# Walking through a minibinder against a TipAS domain protein

The target is the TipAS antibiotic-recognition domain-containing protein from Olsenella, and the binder is a 73-residue minibinder.

Target sequence (possibly one domain of the protein): MDDKDAEKSMPRDYEARAKEHWGETGQWAEYEARWAGRTDAEKEDAGSRLMALFSPFARMRAEGADPGCDEAQRQVEKIQSFIDEHYYTCTREVLAGLGQAYGAGGDFTRNIDAAAGPGAAEFASAAVRVYCEKN

Starting binder: QSRRERIESMFRELEELEEAVEELADESEEEIEEAAEKTSNGGLLYFFVRQAKKYGRSAVRRLFALLFILFLQ

In silico complex, binder last:
Amino acid sequence: MDDKDAEKSMPRDYEARAKEHWGETGQWAEYEARWAGRTDAEKEDAGSRLMALFSPFARMRAEGADPGCDEAQRQVEKIQSFIDEHYYTCTREVLAGLGQAYGAGGDFTRNIDAAAGPGAAEFASAAVRVYCEKN
Amino acid sequence: QSRRERIESMFRELEELEEAVEELADESEEEIEEAAEKTSNGGLLYFFVRQAKKYGRSAVRRLFALLFILFLQ
């Protein structure tokens, strides 16, 4: 197996491992169904588009915007809609949990900030919290 | 950091969180807060231990899966 084939197989190996560990949920089945017909290029594009949706948060943070402002709240809605359309049913409860992970300072925070800019994940987390508190 | 390394690191982080949640889910609020203060991901640990106490560990495991899916690419 050359390096390119090994790199391509590693994410799916961890996908299978994650499914075995934590994947007993209808949303995992939704994800699999929505992704079953996608090429590798289409999958990469969807992932890149999701990360790009966090970029406005880095700008808003740099400008000193309030995470509860209309622009930030509309951006959270776009992210929730994107996940709901392309991945799995993303309820407010699911989104709230994802938002806590975004701002917690671990690998997920670092991955978002690497893609979207400094402070993006922390700002997104705050904006999600406000969004999910509203009815 | 390569895509492979990124995905592997995130998987290990969730495994460590799951292990810590299992150890702390039945502990007192004070013990959970103390454990959270000792880790670099303390806020995340605190959140998930609290979620496990309130909604059960299967709810936490579901969130791990849903979080991981979003970062596979």

No binding measurement stands behind this account: structures and outcomes alike were computed.

## 1. Positions 71 and 73

The first variant put tryptophan in place of Phe71, on helix 4, and phenylalanine in place of Gln73, in the tail after it. Phe71 had packed against the target's Met51, Phe108, Asn111 and Ile112, and Gln73 against its Trp35 and Lys43. Grafting both mutations onto the starting design was predicted to loosen its grip on the target, so the start remained the best design so far. Trp71 kept all its predecessor's contacts, and Phe73 added the target's Pro11 and Glu44. The contacts therefore don't explain the loss; the extra bulk may have fitted poorly.

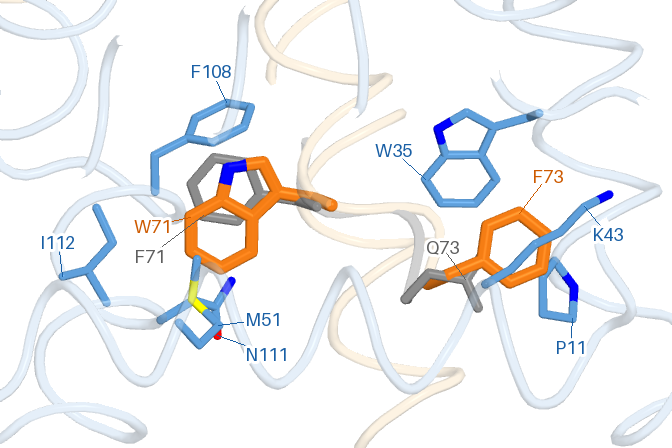
Phe71 to tryptophan and Gln73 to phenylalanine, near target residues Trp35, Lys43, Met51 and Phe108 (old side chain gray, new orange, target blue). The close-ups each come from a single predicted structure, whose polar contacts are dashed; the text goes by what most predictions agree on, which may be fewer bonds.

## 2. Positions 66 and 70

Here arginine replaced Leu66 and phenylalanine replaced Leu70, both on helix 4. Leu66 had packed on the target's Gln27, Tyr88 and Val94, while its backbone hydrogen-bonded to Tyr88. Leu70 had sat among Leu50, Ile83, Tyr87, Tyr88 and Leu98. With both mutations, the binder's engagement with the target was expected to be impaired, and neither was kept. Arg66 held the same contacts, but Phe70 lost Tyr87, Tyr88 and Leu98 and shifted toward Met51, Phe54 and Tyr102. The wider ring probably did not fit leucine's pocket, though the variant doesn't separate the two changes.

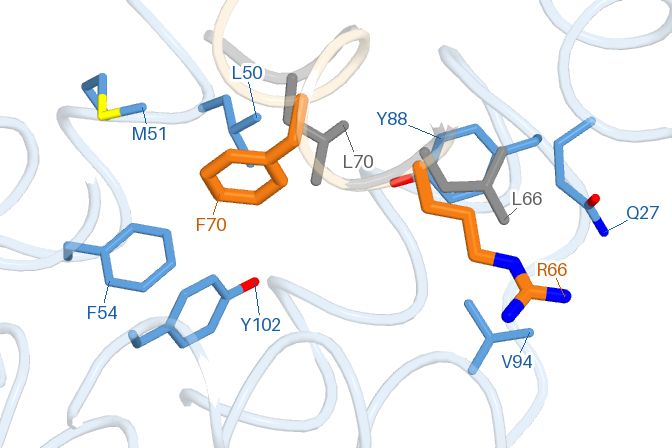
Leu66 to arginine and Leu70 to phenylalanine, beside target residues Gln27, Leu50, Met51, Tyr88 and Val94.

## 3. Positions 14, 62 and 71

Three mutations came together: isoleucine in place of Leu14 on helix 1, and glutamine in place of Arg62 and methionine in place of Phe71, both on helix 4. Leu14 had touched the target's Trp22 and Phe108, Arg62 its Thr25, and Phe71 the same four residues as before. This variant was scored against the best design so far, and its predicted binding was judged much worse; the starting design stayed in place. The model could not place the complex with confidence, so no new contacts can be read. Losing the aromatic ring at 71 may have contributed, but nothing here isolates it.

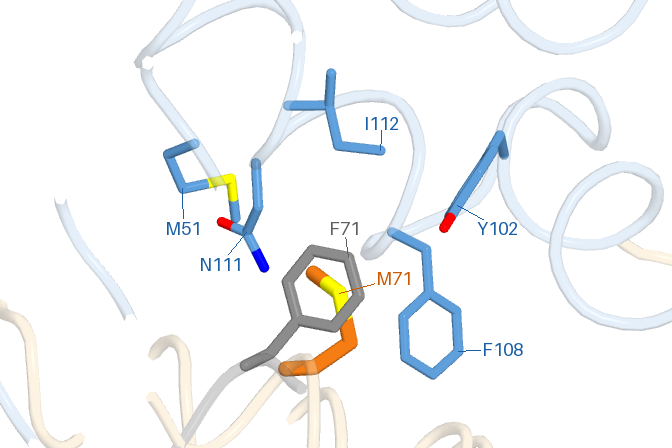
Phe71 to methionine, with target residues Met51, Tyr102, Phe108, Asn111 and Ile112.

## 4. Positions 4 and 68

Lysine took the place of Arg4 on helix 1, and alanine that of Phe68 on helix 4. Arg4 had rested on the target's Met10, and Phe68 on its Tyr14 and Ala18. Grafting the pair onto the best design so far was predicted to leave its grip on the target about unchanged, and the pair was not carried forward. Lys4 still met Met10, as its similar length and charge would suggest. Ala68 lost both old contacts and touched Trp22 instead, so the phenylalanine was perhaps contributing little.

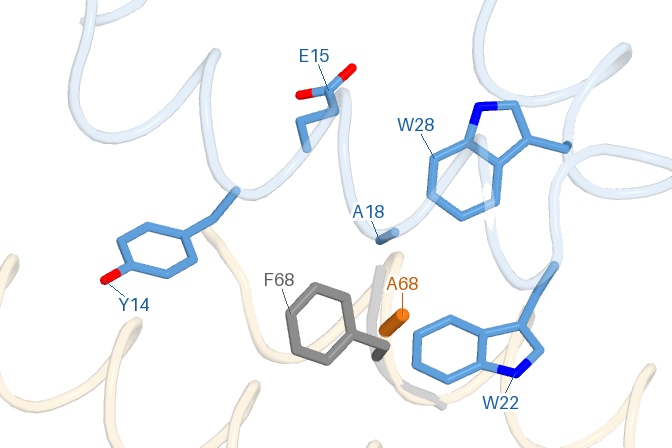
Phe68 to alanine, with target residues Tyr14, Ala18 and Trp22.

## 5. Positions 4 and 65

This variant placed valine at Arg4 and tyrosine at Ala65, a small helix 4 residue lying against the target's Trp22 and Trp28. Arg4 again began on Met10. With these mutations, engagement with the target was expected to be impaired, and the best design so far did not change. Val4 kept Met10, and Tyr65 gained the target's Ala18 and Lys19. Meanwhile the binder's Ile69 lost Trp28 and Tyr87, which suggests that the large ring crowded its neighbor.

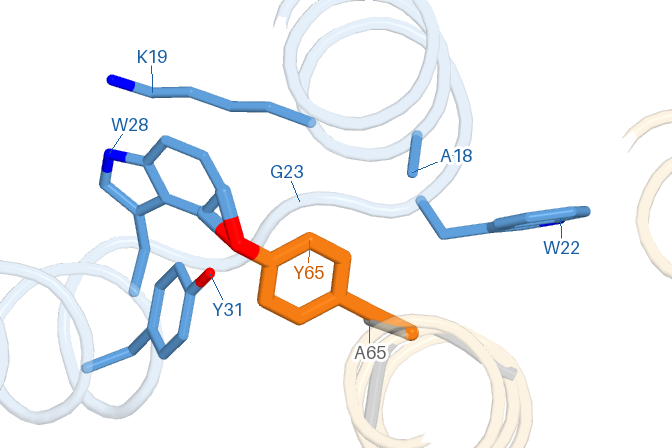
Ala65 to tyrosine, with target residues Ala18, Lys19, Trp22 and Trp28.

## 6. Positions 63 and 69

On helix 4, glutamate replaced Leu63, which had packed on the target's Gly97, and serine replaced Ile69, which had packed on Trp28, Tyr31, Tyr87 and Tyr88. Scored against the best design so far, the variant was judged much worse in predicted binding and was set aside. Glu63 still met Gly97, added Val94, and hydrogen-bonded to the backbone of Leu98. Ser69 lost both Tyr87 and Tyr88. A small polar side chain probably suits that aromatic cluster poorly, although the new charge at 63 may share the blame.

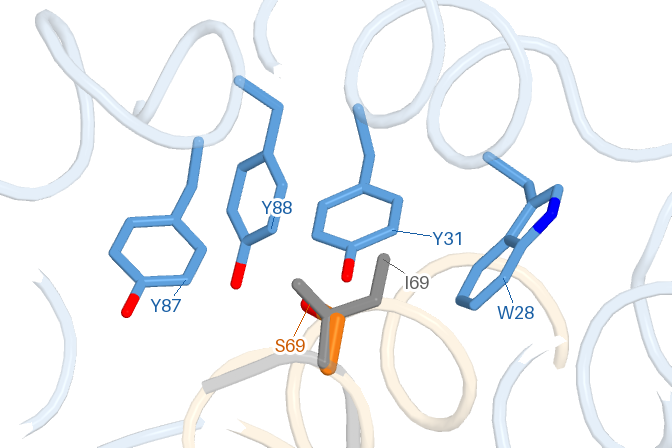
Ile69 to serine, with target residues Trp28, Tyr31, Tyr87 and Tyr88.

## 7. Positions 7, 66 and 69

Next came valine in place of Ile7 on helix 1, tyrosine in place of Leu66 and methionine in place of Ile69. Ile7 had touched the target's Pro11 and Tyr14; the two helix 4 residues began with the contacts already described. Grafting all three onto the best design so far was predicted to loosen its grip severely, and the start still stood. Val7, one carbon shorter, lost Pro11, and Met69 lost Tyr87. Tyr66 kept its surroundings and gained a hydrogen bond to Gln27. These modest changes don't account for so large a drop.

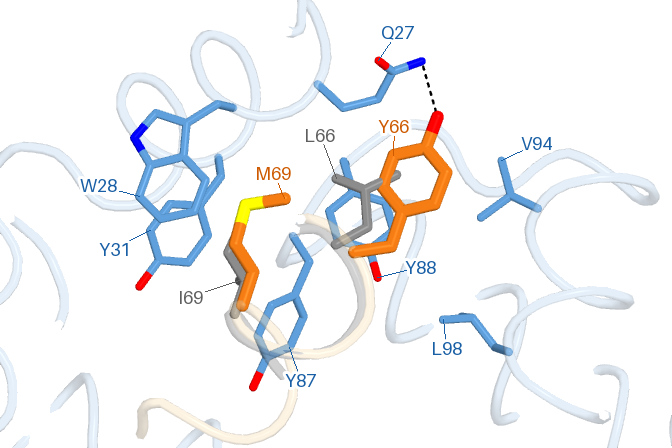
Leu66 to tyrosine and Ile69 to methionine, with target residues Gln27, Trp28, Tyr31, Tyr87 and Tyr88.

## 8. Positions 3 and 64

Isoleucine replaced Arg3, near the start of helix 1, and tryptophan replaced Phe64 on helix 4. Arg3 had packed on the target's Pro11, Phe64 on its Trp22. With both in place, engagement with the target was expected to be badly impaired, so neither was retained. Ile3 lost Pro11 and came only loosely near Met10, while Trp64 still packed on Trp22. Removing a positive charge at position 3 may have hurt, but the contacts leave the size of the loss unexplained.

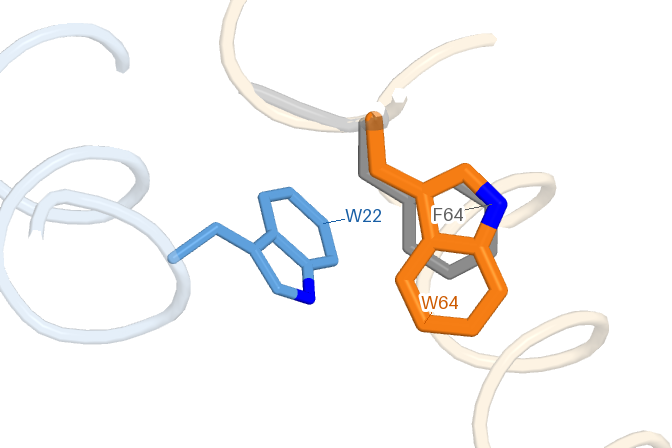
Phe64 to tryptophan, facing target residue Trp22.

## 9. Positions 52 and 66

Histidine replaced Ala52, a helix 3 residue with no steady target contact, and alanine replaced Leu66. The variant was scored against the best design so far, and its predicted binding was judged about equivalent; the start was kept. His52 also made no steady contact. Ala66 gave up Gln27 and Val94 but still packed on Tyr88, and its backbone kept the hydrogen bond there. That bond does not depend on the side chain, which may be why trimming it cost little.

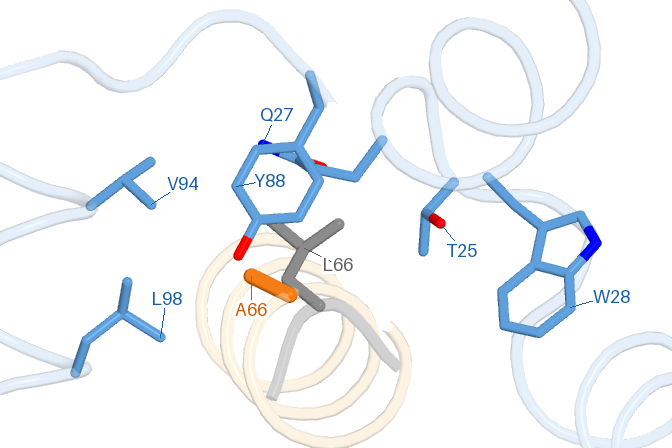
Leu66 to alanine, with target residues Gln27, Tyr88 and Val94.

## 10. Positions 41 and 47

Threonine took the place of Asn41, a loop residue whose side chain had hydrogen-bonded to the backbone of the target's Gly106. Tryptophan took the place of Phe47, on helix 3, which had packed on Gly97 and Gln100. Grafting both onto the best design so far was predicted to improve its grip on the target, and this variant became the new best. Thr41 lost the hydrogen bond and only skimmed Ala104 to Gly106. Trp47 kept its old contacts and added Ala96, so its larger aromatic surface may have helped, though the two mutations were not tested apart.

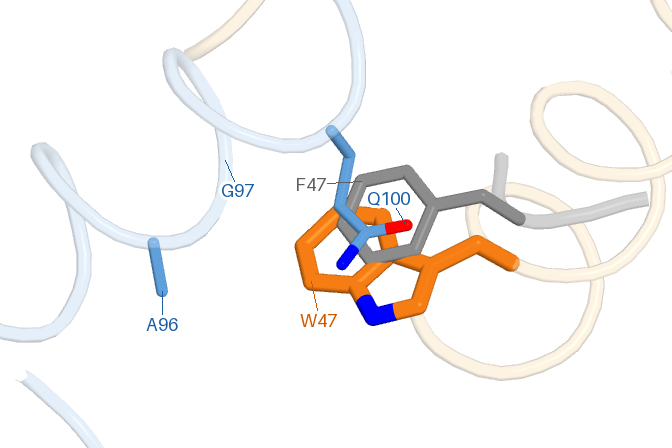
Phe47 to tryptophan, with target residues Ala96, Gly97 and Gln100.

## 11. Positions 4 and 65

Built on that new best, this variant carried tryptophan in place of Arg4 and tyrosine in place of Ala65. Arg4 had packed on the target's Met10, and Ala65 on its Trp22 and Trp28. With them, engagement with the target was expected to be badly impaired, and the best design so far held. Both newcomers gained contacts: Trp4 reached Glu7, Pro11 and Tyr14, and Tyr65 reached Ala18. However, the binder's Arg3 lost Pro11 and its Ile7 lost Met10, so the added bulk may have disturbed the fit of helix 1.

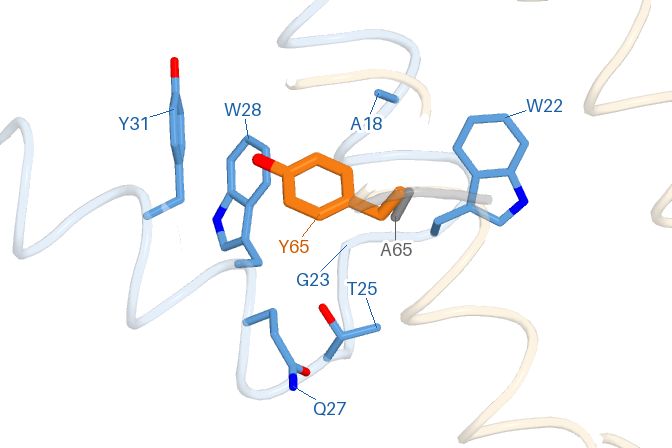
Ala65 to tyrosine, with target residues Ala18, Trp22 and Trp28.

## 12. Positions 63 and 66

Isoleucine replaced Leu63, then touching the target's Val94 and Gly97, and alanine replaced Leu66, still on Gln27, Tyr88 and Val94. Scored against the best design so far, the variant was judged better in predicted binding, and both mutations were carried forward. Ile63 kept Gly97 only, and Ala66 kept Tyr88, including the backbone hydrogen bond. Elsewhere, the binder's Arg61 formed a salt bridge with Glu24, and this pairing of opposite charges may have compensated for the lost packing. Which mutation mattered more is unresolved.

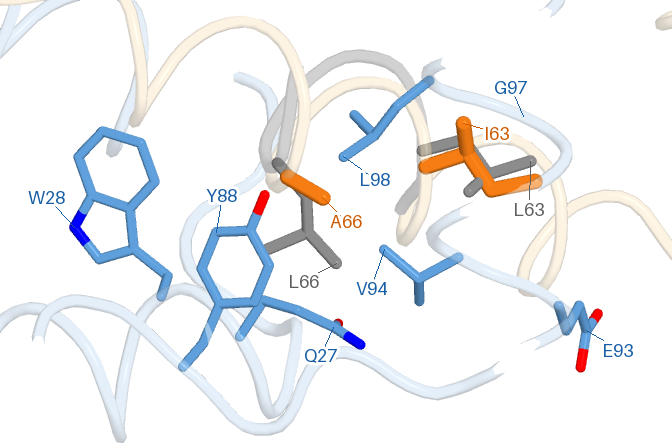
Leu63 to isoleucine and Leu66 to alanine, with target residues Gln27, Tyr88, Val94 and Gly97.

## 13. Positions 65, 69 and 71

On helix 4, threonine replaced both Ala65 and Ile69, and tyrosine replaced Phe71. Ala65 now lay on the target's Trp22 and Thr25, Ile69 on Gln27, Trp28, Tyr31 and Tyr88, and Phe71 on its original four partners. Grafting the three onto the best design so far was predicted to loosen its grip on the target, and none was kept. Thr65 and Thr69 gained hydrogen bonds to Thr25 and Tyr88. Tyr71 lost Asn111 and Ile112 while gaining Tyr102. Added polarity in a largely greasy region is a plausible cause.

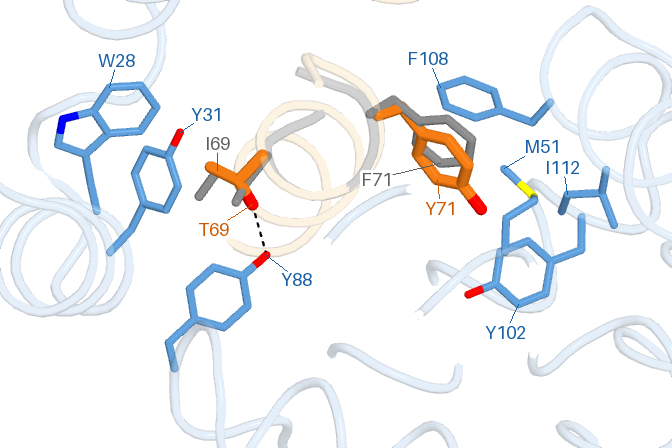
Ile69 to threonine and Phe71 to tyrosine, with target residues Trp28, Tyr31, Tyr88, Tyr102 and Phe108.

## 14. Positions 7, 68 and 73

This variant combined leucine in place of Ile7, tyrosine in place of Phe68 and histidine in place of Gln73. Ile7 had packed on the target's Pro11 and Tyr14, Phe68 on Ala18 and Trp22, and Gln73 on Gly47. With all three, engagement with the target was expected to be enhanced, and the variant became the best design so far. Leu7 exchanged Pro11 for Met10, and Tyr68 kept its contacts. His73 packed on Trp35 and Lys43 and hydrogen-bonded to Tyr31. That new polar contact may have helped, but the gain cannot be assigned to one mutation.

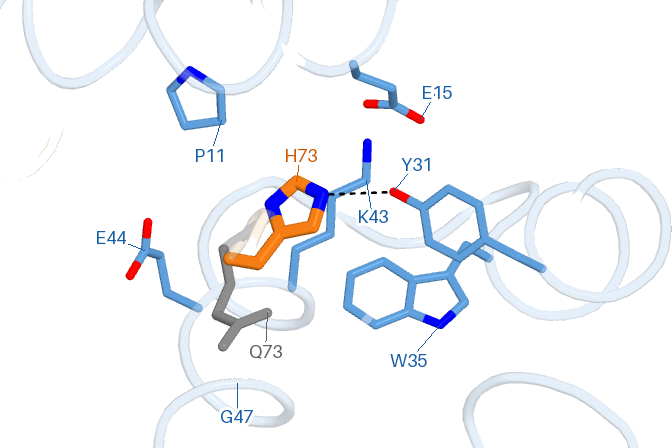
Gln73 to histidine, with target residues Tyr31, Trp35, Lys43 and Gly47.

## 15. Positions 40, 44 and 51

Glutamate replaced Ser40, a loop residue just grazing the target's Ala104. On helix 3, phenylalanine replaced Leu44, which had packed on Gln100, Ala101 and Ala104, and leucine replaced Gln51, which had no steady contact. The variant was scored against the best design so far, and its predicted binding was judged worse, so all three were dropped. Glu40 and Phe44 kept the earlier contacts, and Leu51 came only loosely near Glu93. The contacts offer no clear explanation.

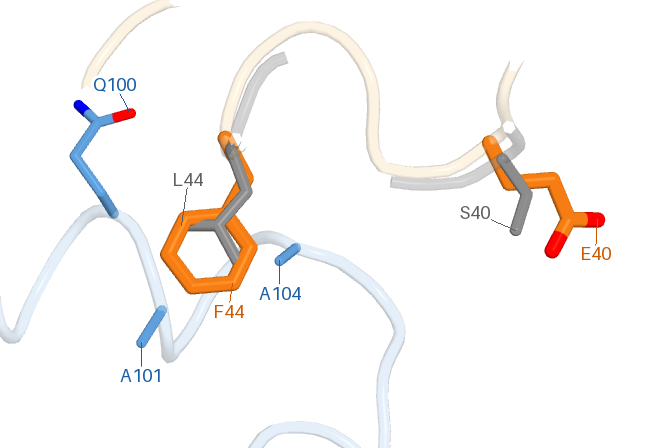
Ser40 to glutamate and Leu44 to phenylalanine, with target residues Gln100, Ala101 and Ala104.

## 16. Positions 44 and 48

Phenylalanine again replaced Leu44, this time with leucine in place of Phe48, a helix 3 residue that had only brushed the target's Gly97. Grafting both onto the best design so far was predicted to leave its grip about unchanged, and neither was adopted. Phe44 kept all of leucine's contacts, and Leu48 made no steady one. The binder's Arg61 lost its salt bridge with Glu24, yet no clear penalty followed, for reasons the contacts don't show.

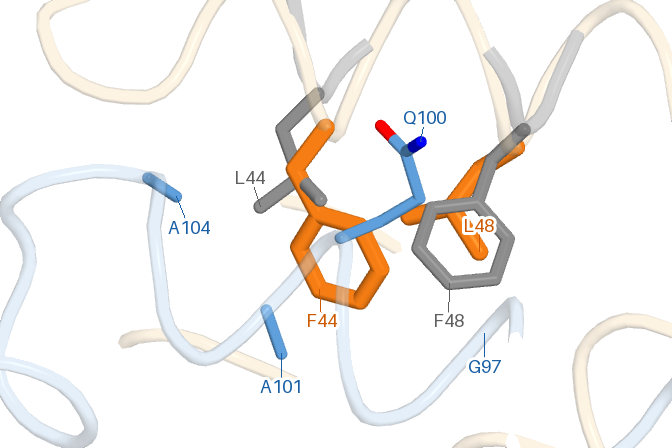
Leu44 to phenylalanine and Phe48 to leucine, with target residues Gly97, Gln100, Ala101 and Ala104.

## 17. Positions 32, 44 and 52

Valine replaced Ile32 on helix 2, phenylalanine replaced Leu44, and arginine replaced Ala52. Leu44 had its usual three partners; the other two residues had no steady target contact. With these mutations, engagement with the target was expected to be impaired, and the best design so far was left unaltered. Phe44 matched leucine's contacts, and Val32 and Arg52 still made none. The binder's Arg3 lost Met10, but why is unclear; changes away from the interface might have affected the binder's own packing.

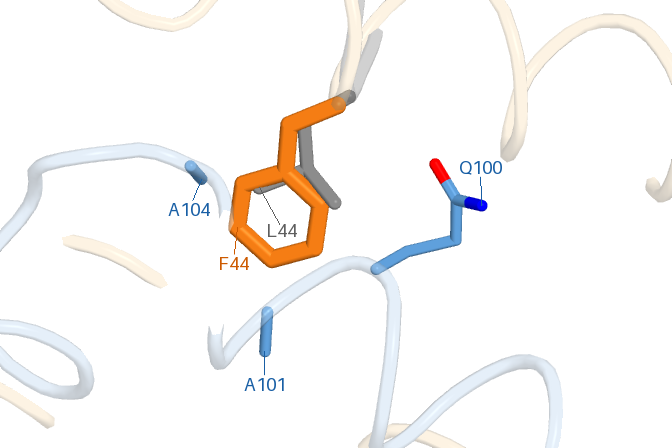
Leu44 to phenylalanine, with target residues Gln100, Ala101 and Ala104.

## The final design and what this target wants

The overall best was the variant from trial 14, predicted to bind far better than the start. It carries Leu7, Thr41, Trp47, Ile63, Ala66, Tyr68 and His73.

Final binder: QSRRERLESMFRELEELEEAVEELADESEEEIEEAAEKTSTGGLLYWFVRQAKKYGRSAVRRIFAALYILFLH

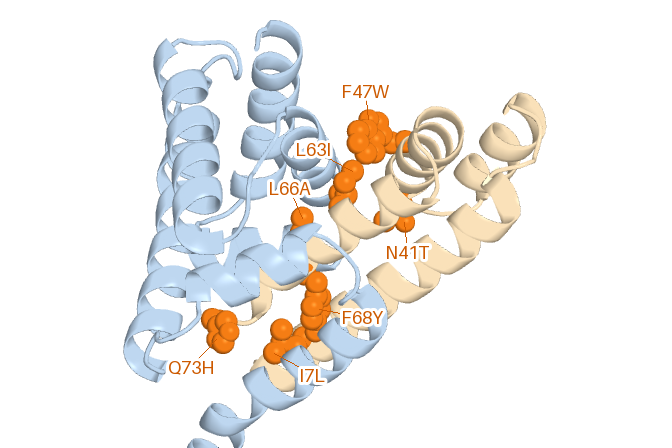
The whole final complex, with target pale blue, binder pale orange, and side chains that differ from the start as orange spheres.

The predictions favor a greasy helix 4 set against the target's aromatic residues. Ile69 and Leu70 fill a pocket lined by Tyr87 and Tyr88, and Phe71 packs on Met51 and Phe108. Every variant that altered one of these three was predicted to be worse, though always alongside other mutations. Position 65 favors small alanine: tyrosine appeared in two losing variants and threonine in one. Position 66 tolerates alanine, since its backbone holds Tyr88, while arginine and tyrosine there came with losses.

On helix 1, the predictions favor a leucine at position 7 and a positive charge at position 4, where lysine was neutral but valine and tryptophan accompanied losses. Arg3 is probably worth keeping too. On helix 3, a broad aromatic at 47 suits the surface around Gly97, and leucine at 44 is a sound default, because phenylalanine never brought a gain. In the tail, histidine at 73 looks promising beside Tyr31.

What to avoid, on this evidence, is extra bulk where the fit is already close, and polar or charged side chains facing the greasy, aromatic surface. More contacts did not reliably mean better predicted binding. Because mutations arrived in groups, these remain leanings to test one at a time.